Student: How does a nanobody grip a site where charged arginines sit among hydrophobic side chains? The target is CoA pyrophosphatase from a Planctomycetota bacterium.

Target sequence: MSLPQPDELAARLRAHRAPEAHAPPARRSAVAAVLRTVDEGPEVLLMTRAQHAADPWSGQVSLPGGRRDPGDADLLATAIRETREEAGLDLGVEAELLCRLASVGARARGRVIDMDVTPFVFQVGEVSPAPGPEASELFWLPLARVATGEFDSEYRYERDGLVHRMPCWRFERRVIWGLTYGMLKGLLEVVLTSPRS

Starting nanobody: EVQLVESGGGLVQPGGSLRLSCAASDYTISGYFMGWYRQAPGKGREFVAAIDDRGETDYADSVKGRFTISRDNSKNTVYLQMNSLRAEDTAVYYCAAANIMTGGLLYWGQGTQVTVSS

Computed backbone of the complex, before any changes:
Amino acid sequence: MSLPQPDELAARLRAHRAPEAHAPPARRSAVAAVLRTVDEGPEVLLMTRAQHAADPWSGQVSLPGGRRDPGDADLLATAIRETREEAGLDLGVEAELLCRLASVGARARGRVIDMDVTPFVFQVGEVSPAPGPEASELFWLPLARVATGEFDSEYRYERDGLVHRMPCWRFERRVIWGLTYGMLKGLLEVVLTSPRS
Amino acid sequence: EVQLVESGGGLVQPGGSLRLSCAASDYTISGYFMGWYRQAPGKGREFVAAIDDRGETDYADSVKGRFTISRDNSKNTVYLQMNSLRAEDTAVYYCAAANIMTGGLLYWGQGTQVTVSS
């Protein structure tokens, strides 16, 4: 699959209208999908959380973001605040907001987590992100190469005698899976789908 | 791969109390949602209690008023105080952790047995 040219890609994102959540959960978070355009196409900013890694072949990879604080006017404000703290970017000044994507649930079996995560897509120009205290590193994922299937893989783990297989992307020494994978698949679906019949 | 170790289980009479502990190693729990589940023989795991990264709690209806979850981030430990225990509380109790930024992947401990029997 080939991504559209940068102007068309941005136009598809600006035109996207995500449905409203049907029944809001007790807790809400927001993340920022920060896009830049380089010669090889669009890239999205990701971070590895500052955690003691138990597996050197994978780290927990996420979009910048976090839980809404009482002082945040809305979830967009949450995404902007968290990205400043975690990646050193002021999206309110340095970025154009393109769209909100559909919220995804972060629900553990039972009720340990009952939370939606809402991604907001931003376009930046030349920026110099830097990891804050909660990030061990920042990196850019090349979406054109993701769209070709180059990084398609499976995240496999064994639990209770059963083998579980989850889709993921393996990019360099990183594994992108779970909620982050799902949100970025949603972004790719928007940009790969022609806006009409 | 997340190392969660439960302790404090055992045999107790109805009406008695136990305090379970869940200690985490190789990571800090301060940014995690923490919880307890239980599994009785022949049943699936059921939710018991949760405490989020800000200290807000939630409980299954069957344990409200009897069980209290708490966390001590300085000791990297989560507790479940179980009072007024009943035979129906007999189960293996599991500690669970989820990171809110990675979308709720649960990390499980190995479990500790609680038996309520006269």

Tutor: It has to balance charge pairing against burying nonpolar surface. Nothing here is measured in a lab: structures and outcomes alike are computed predictions. Each mutant is built on, and compared with, the best design so far, called the reference. Numbering runs sequentially along each chain, without an antibody scheme.

Student: What do the binder mutations Tyr27Gly and Phe33Leu in CDR1 do with Ile100Met in CDR3?

Tutor: Predicted affinity falls sharply. In the reference, Phe33 lies against the target's Arg27, Val112 and Ile113, Ile100 meets its Ile113 and Met115, and Tyr27 grazes its Gln51. The mutant cannot be placed reliably. Disturbed hydrophobic packing is plausible, but no single mutation can be blamed.

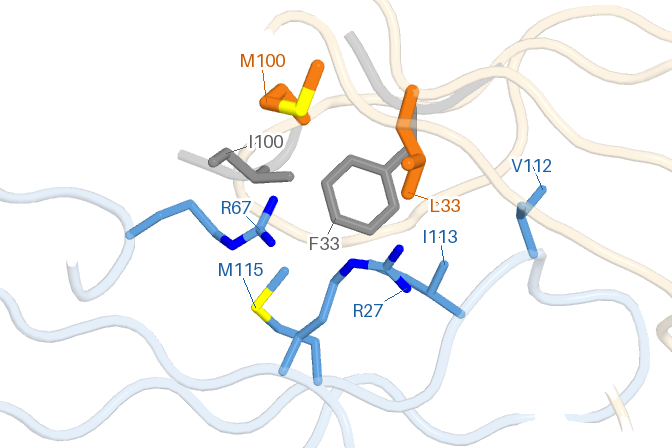
Phe33Leu and Ile100Met near target Arg27, Val112, Ile113 and Met115, with old side chains gray, new ones orange and target residues blue. These views use one predicted model apiece and draw its polar contacts as dashes; the text goes by what most predictions agree on, which may be fewer bonds.

Student: And Phe33Asn with Arg54Asn in CDR2?

Tutor: This is expected to be a far weaker binder, with no dependable pose. Small, polar asparagines replace both the ring covering target Val112 and Ile113 and the arginine that forms a salt bridge with target Asp69. Either loss could matter.

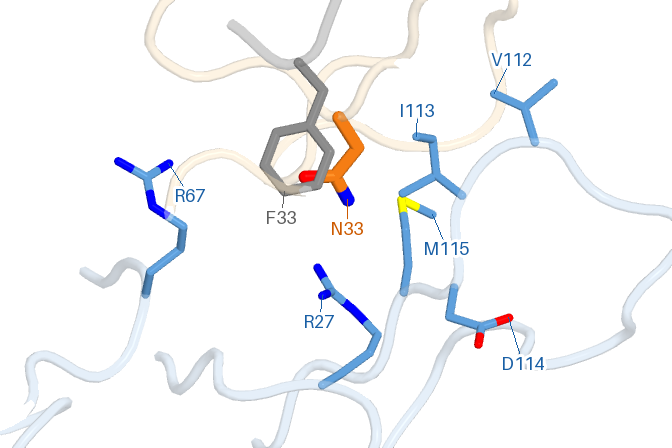
Phe33Asn beside target Arg27, Val112, Ile113 and Met115.

Student: What about Met101Trp in CDR3?

Tutor: Predicted affinity rises, and this becomes the reference. Methionine only brushes target Val31, Arg49, Ser62 and Leu63, whereas tryptophan settles against Val31, Arg49, Gln60, Ser62, Gly65 and Gly66. The broad, rigid ring probably fills space that methionine leaves open. Next door, binder Thr102 shifts from target Gln60 to Trp177.

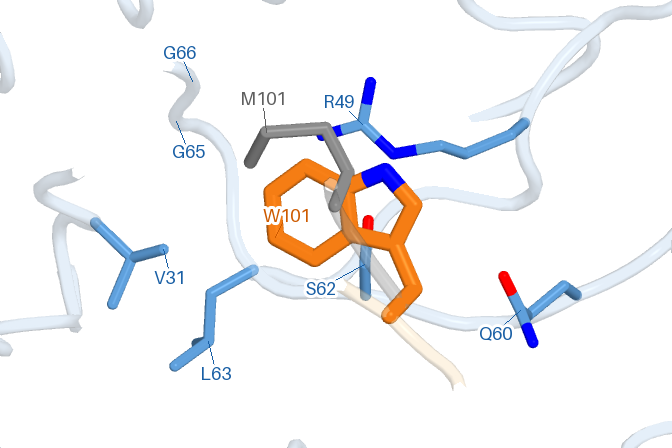
Met101Trp among target Val31, Arg49, Gln60, Ser62, Gly65 and Gly66.

Student: How do Asp26Ser and Tyr27Phe in CDR1 fare with Leu106Thr in CDR3?

Tutor: Predicted affinity falls. Leu106 rests on target Ala108 and Val112; the shorter, more polar threonine gives that up and makes a backbone hydrogen bond to target Arg159. Phe27 keeps target Asp55 but loses Pro56, and position 26 stays marginal. The lost packing may outweigh the new bond.

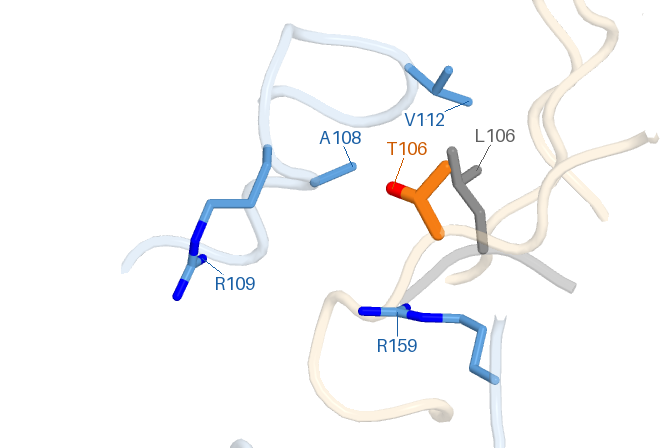
Leu106Thr with target Ala108, Arg109, Val112 and Arg159.

Student: What happens with Asp26Glu and, in CDR3, Tyr107Pro?

Tutor: A weaker binder is expected. Tyr107 only skims target Trp57, proline finds no lasting contact, and position 26 remains peripheral. Those small changes explain little. Proline may constrain the loop's backbone, and elsewhere the binder loses packing at target Gly110 and Met115.

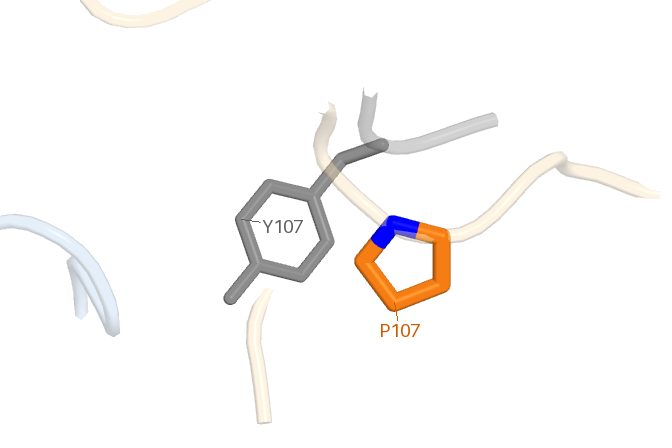
Tyr107Pro, with the old binder laid onto the new pose and no target residue close enough to draw.

Student: And Gly35Ala, Arg54Trp and Ala98Ser, one in each CDR?

Tutor: Together they lower predicted affinity. Trp54 lies along target Arg67, Arg68 and Pro70, but lacks arginine's salt bridge to Asp69 and hydrogen bond to the Arg68 backbone. Ser98 loosens contact with target Ile113, while Ala35 gains packing on target Val112. The added nonpolar contact apparently fails to repay the losses.

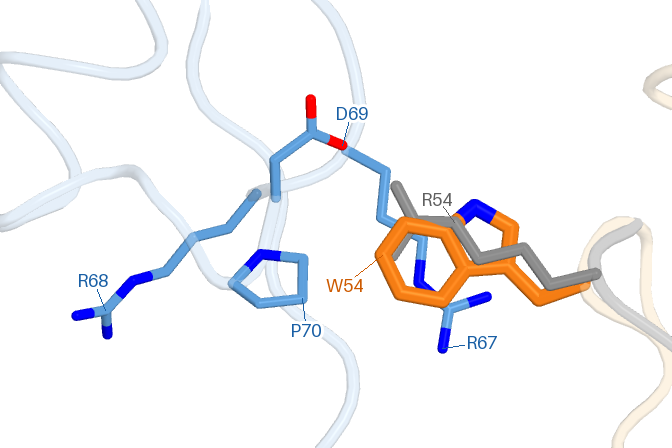
Arg54Trp beside target Arg67, Arg68, Asp69 and Pro70.

Student: What do Asp52Glu and Asp53Gly do in CDR2?

Tutor: Predicted affinity falls steeply, and no trustworthy complex emerges. Both aspartates form salt bridges with target Arg67 in the reference. Glycine removes one charge and glutamate extends the other farther out, which could spoil the pairing.

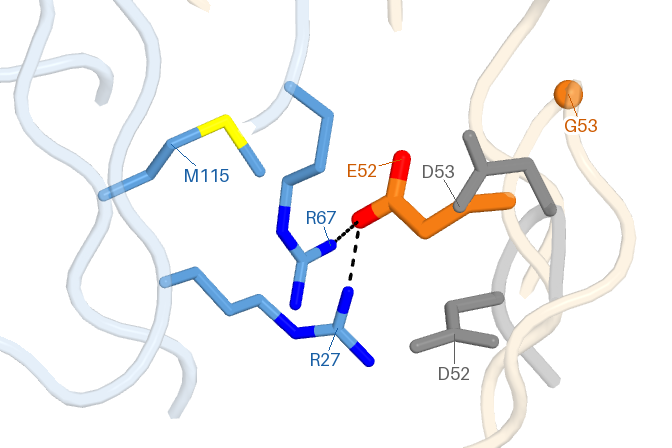
Asp52Glu and Asp53Gly near target Arg27, Arg67 and Met115.

Student: How about Phe33Leu, Ala98Glu and Leu106Glu?

Tutor: Expect a much weaker binder, whose position on the target is uncertain. The original residues together cover target Ala108, Val112, Ile113 and Met115. Burying carboxylates on that nonpolar patch is probably costly, even with arginines nearby, though the loss of the ring may also contribute.

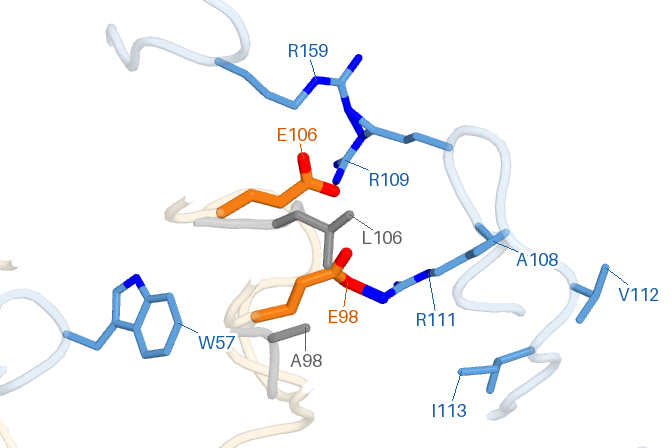
Leu106Glu and Ala98Glu near target Ala108, Arg109, Val112 and Ile113.

Student: What comes of Tyr27Ser with Ile100Val?

Tutor: This is expected to be a stronger binder, and both mutations join Trp101 in the reference. Ile100 now makes only glancing contacts, whereas the smaller valine sits against target Ala106 and Met115. Ser27 gives up tyrosine's packing on target Asp55 and Pro56. A better fit for valine seems likely, but neither mutation appears alone.

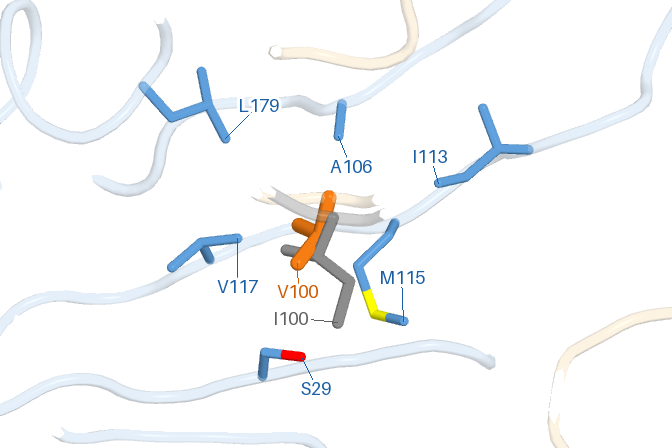
Ile100Val among target Ala106, Ile113, Met115, Val117 and Leu179.

Student: And Ile29Gln with Tyr32Thr in CDR1?

Tutor: Predicted affinity falls. Ile29 has no stable partner, while glutamine reaches target His52 and hydrogen-bonds to Asp55. Thr32, however, retains little of tyrosine's contact with target Trp57. That aromatic packing may be worth more than the new polar contact.

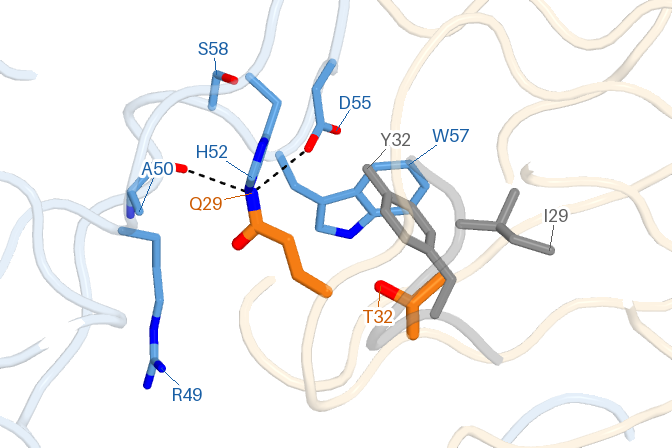
Ile29Gln and Tyr32Thr near target His52, Asp55 and Trp57, with the old binder laid onto the new pose.

Student: What about Asp53Glu and Trp101Leu?

Tutor: There is a large fall in predicted affinity. Glu53 keeps the salt bridge to target Arg67. Leu101 still meets target Arg49 and Ser62, but loses Val31, Gln60, Gly65 and a backbone hydrogen bond with Leu179. Leucine probably underfills the pocket, although the longer acid could share the blame.

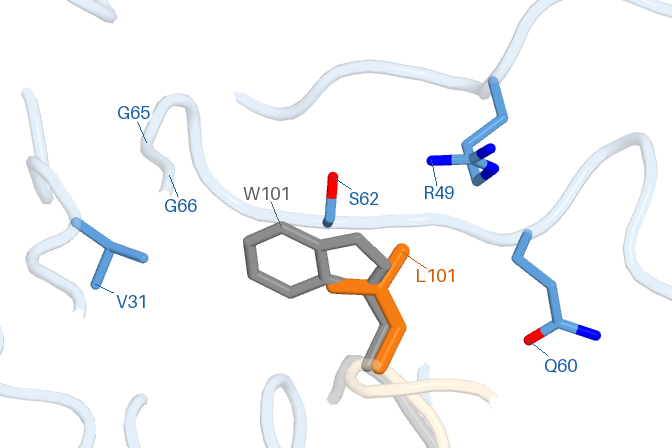
Trp101Leu among target Val31, Arg49, Gln60, Ser62 and Gly65.

Student: How does Ser30Thr in CDR1 do with Tyr59Lys in CDR2?

Tutor: The mutant is expected to bind more weakly. Neither residue at 30 engages the target steadily, and position 59 keeps its backbone hydrogen bond to target Arg111. The effect may be indirect: binder Gly103 loses its backbone bond with target Arg107, and binder Leu106 slips off target Ala108.

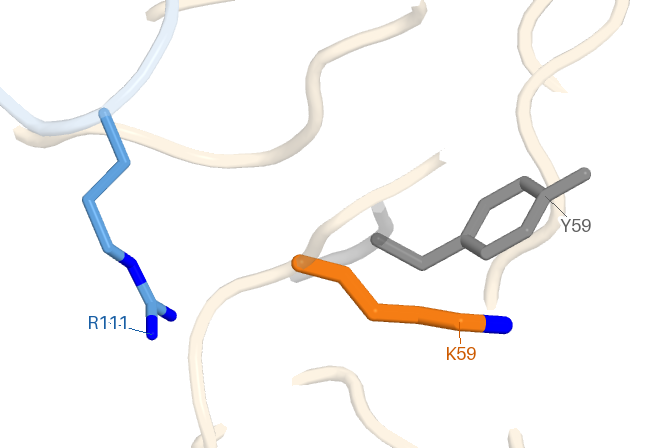
Tyr59Lys beside target Arg111.

Student: And Thr28Met in CDR1 with Leu106Lys?

Tutor: Predicted affinity falls a long way, leaving no credible pose. Thr28 has no consistent target contact in the reference, but Leu106 covers target Ala108 and Val112. Lysine would bring positive charge to a nonpolar spot flanked by arginines, a plausible penalty, though Met28 cannot be cleared.

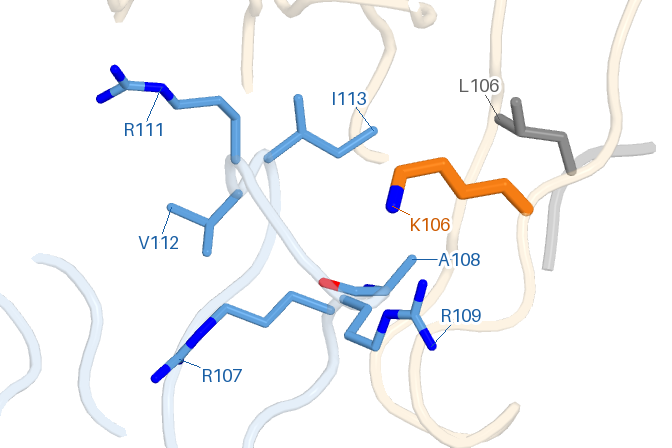
Leu106Lys near target Arg107, Ala108, Arg109, Arg111 and Val112.

Student: What does Thr28Asp do alone?

Tutor: It is expected to make a far weaker binder. Aspartate merely grazes target Gln51, where threonine has no firm partner. Binder Ala50 loses target Val112, and the Gly103 bond to target Arg107 disappears. The local contacts do not explain so large an effect.

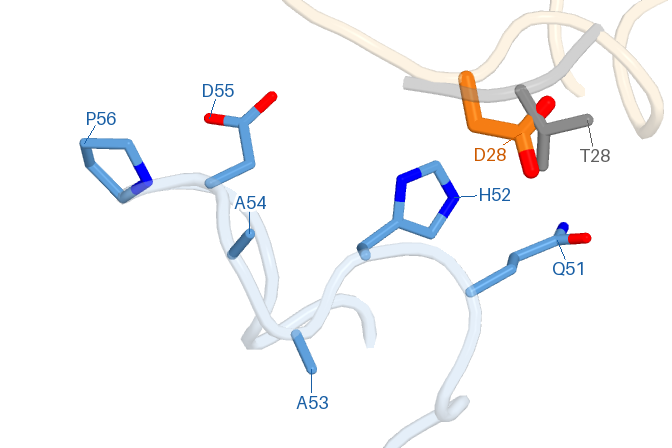
Thr28Asp near the target stretch from Gln51 to Pro56.

Student: And Ser30Asn?

Tutor: Predicted affinity falls sharply. Neither serine nor asparagine holds on to the target. Binder Gly103 again loses its bond, while Thr102 gains contact with target Trp57 and the Leu106 backbone bonds to target Arg159. This suggests a CDR3 shift, but its cause is unclear.

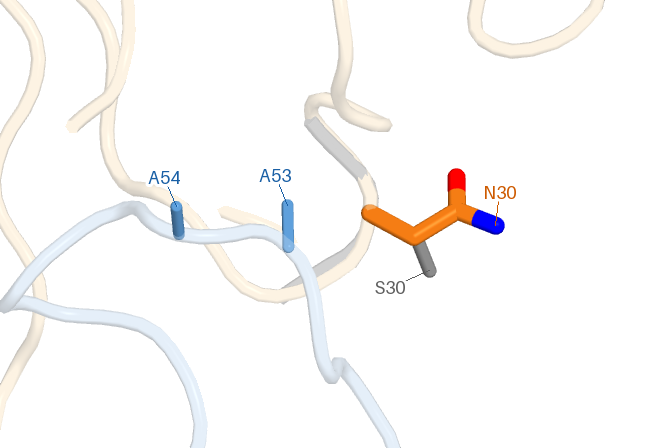
Ser30Asn near target Ala53 and Ala54.

Student: What happens with Gly31Arg in CDR1, Asp53Glu and Leu106Ile?

Tutor: A much weaker binder is predicted. Unlike glycine, Arg31 engages the target, with a hydrogen bond to His52 and a salt bridge to Glu134. Glu53 retains target Arg67, and Ile106 keeps target Ala108 and Val112 while adding Arg109. The binder's Gly103 bond is lost again, but the contacts hardly account for the result: more of them need not mean higher predicted affinity.

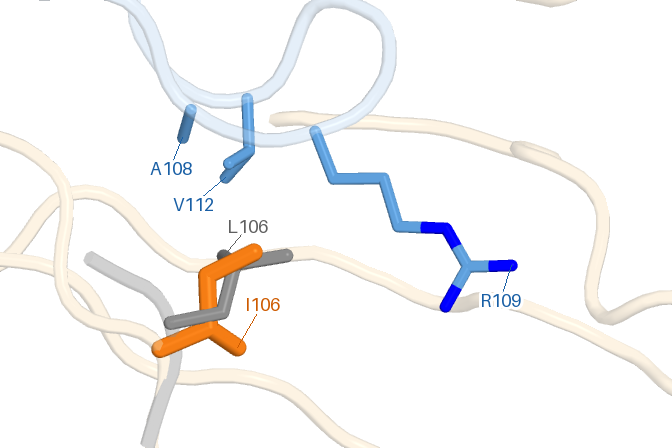
Leu106Ile beside target Ala108, Arg109 and Val112.

Student: How about Asn99Tyr, Leu105Val and Tyr107Val in CDR3?

Tutor: Predicted affinity rises, and all three enter the reference. Asn99 only brushes target Trp57 and Ile113, whereas tyrosine rests against Gln60. Val105 keeps target Tyr157 but releases Trp177, and Val107 gives up target Trp57. Binder framework residue Arg45 gains a salt bridge with target Asp160. The new ring or that bridge may outweigh the losses, but the credit cannot be divided.

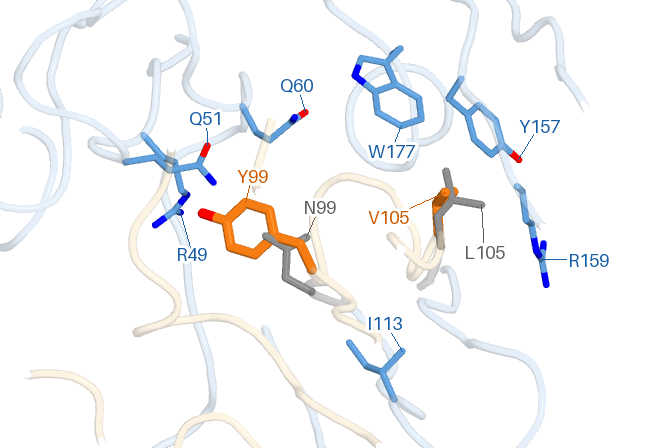
Leu105Val and Asn99Tyr near target Gln60, Ile113, Tyr157 and Trp177.

Student: Which design comes out best overall?

Tutor: The one carrying Tyr27Ser, Asn99Tyr, Ile100Val, Met101Trp, Leu105Val and Tyr107Val. It is expected to be a far stronger binder than the start, though its modelled interface is only moderately confident.

Final sequence: EVQLVESGGGLVQPGGSLRLSCAASDSTISGYFMGWYRQAPGKGREFVAAIDDRGETDYADSVKGRFTISRDNSKNTVYLQMNSLRAEDTAVYYCAAAYVWTGGVLVWGQGTQVTVSS

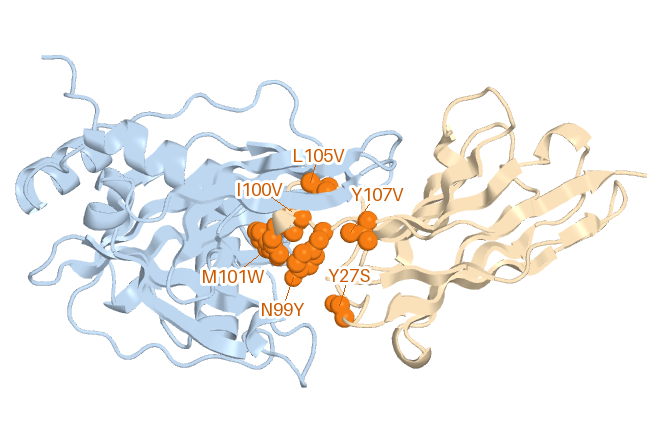
The whole final complex, with the target pale blue, the binder pale orange and side chains that differ from the start as orange spheres.

Student: So what does this target want from a binder?

Tutor: The predictions favor a large aromatic at binder position 101, against target Val31, Arg49 and Ser62; tryptophan there is the only gain traced to a single mutation. Beside it, they favor compact Val100 and aromatic Tyr99, each supported only in combination.

They also favor nonpolar cover for target Ala108, Val112, Ile113 and Met115, supplied by binder Phe33, Ala50, Ala98 and Leu106 with framework Tyr37 and Phe47. Charge is best matched locally: binder Asp52, Asp53 and Glu56 gather at target Arg27 and Arg67, while binder Arg54 pairs with target Asp69. The backbone bond from binder Gly103 to target Arg107 looks worth preserving, since several mutants with lower predicted affinity lack it.

The predictions argue against putting charges on the hydrophobic patch, shrinking binder Phe33 or Trp101, and disrupting the CDR2 salt bridges, although that evidence comes from combined mutations. They also disfavor Thr28Asp and Ser30Asn individually, so a binder position with little target contact is not necessarily free to change.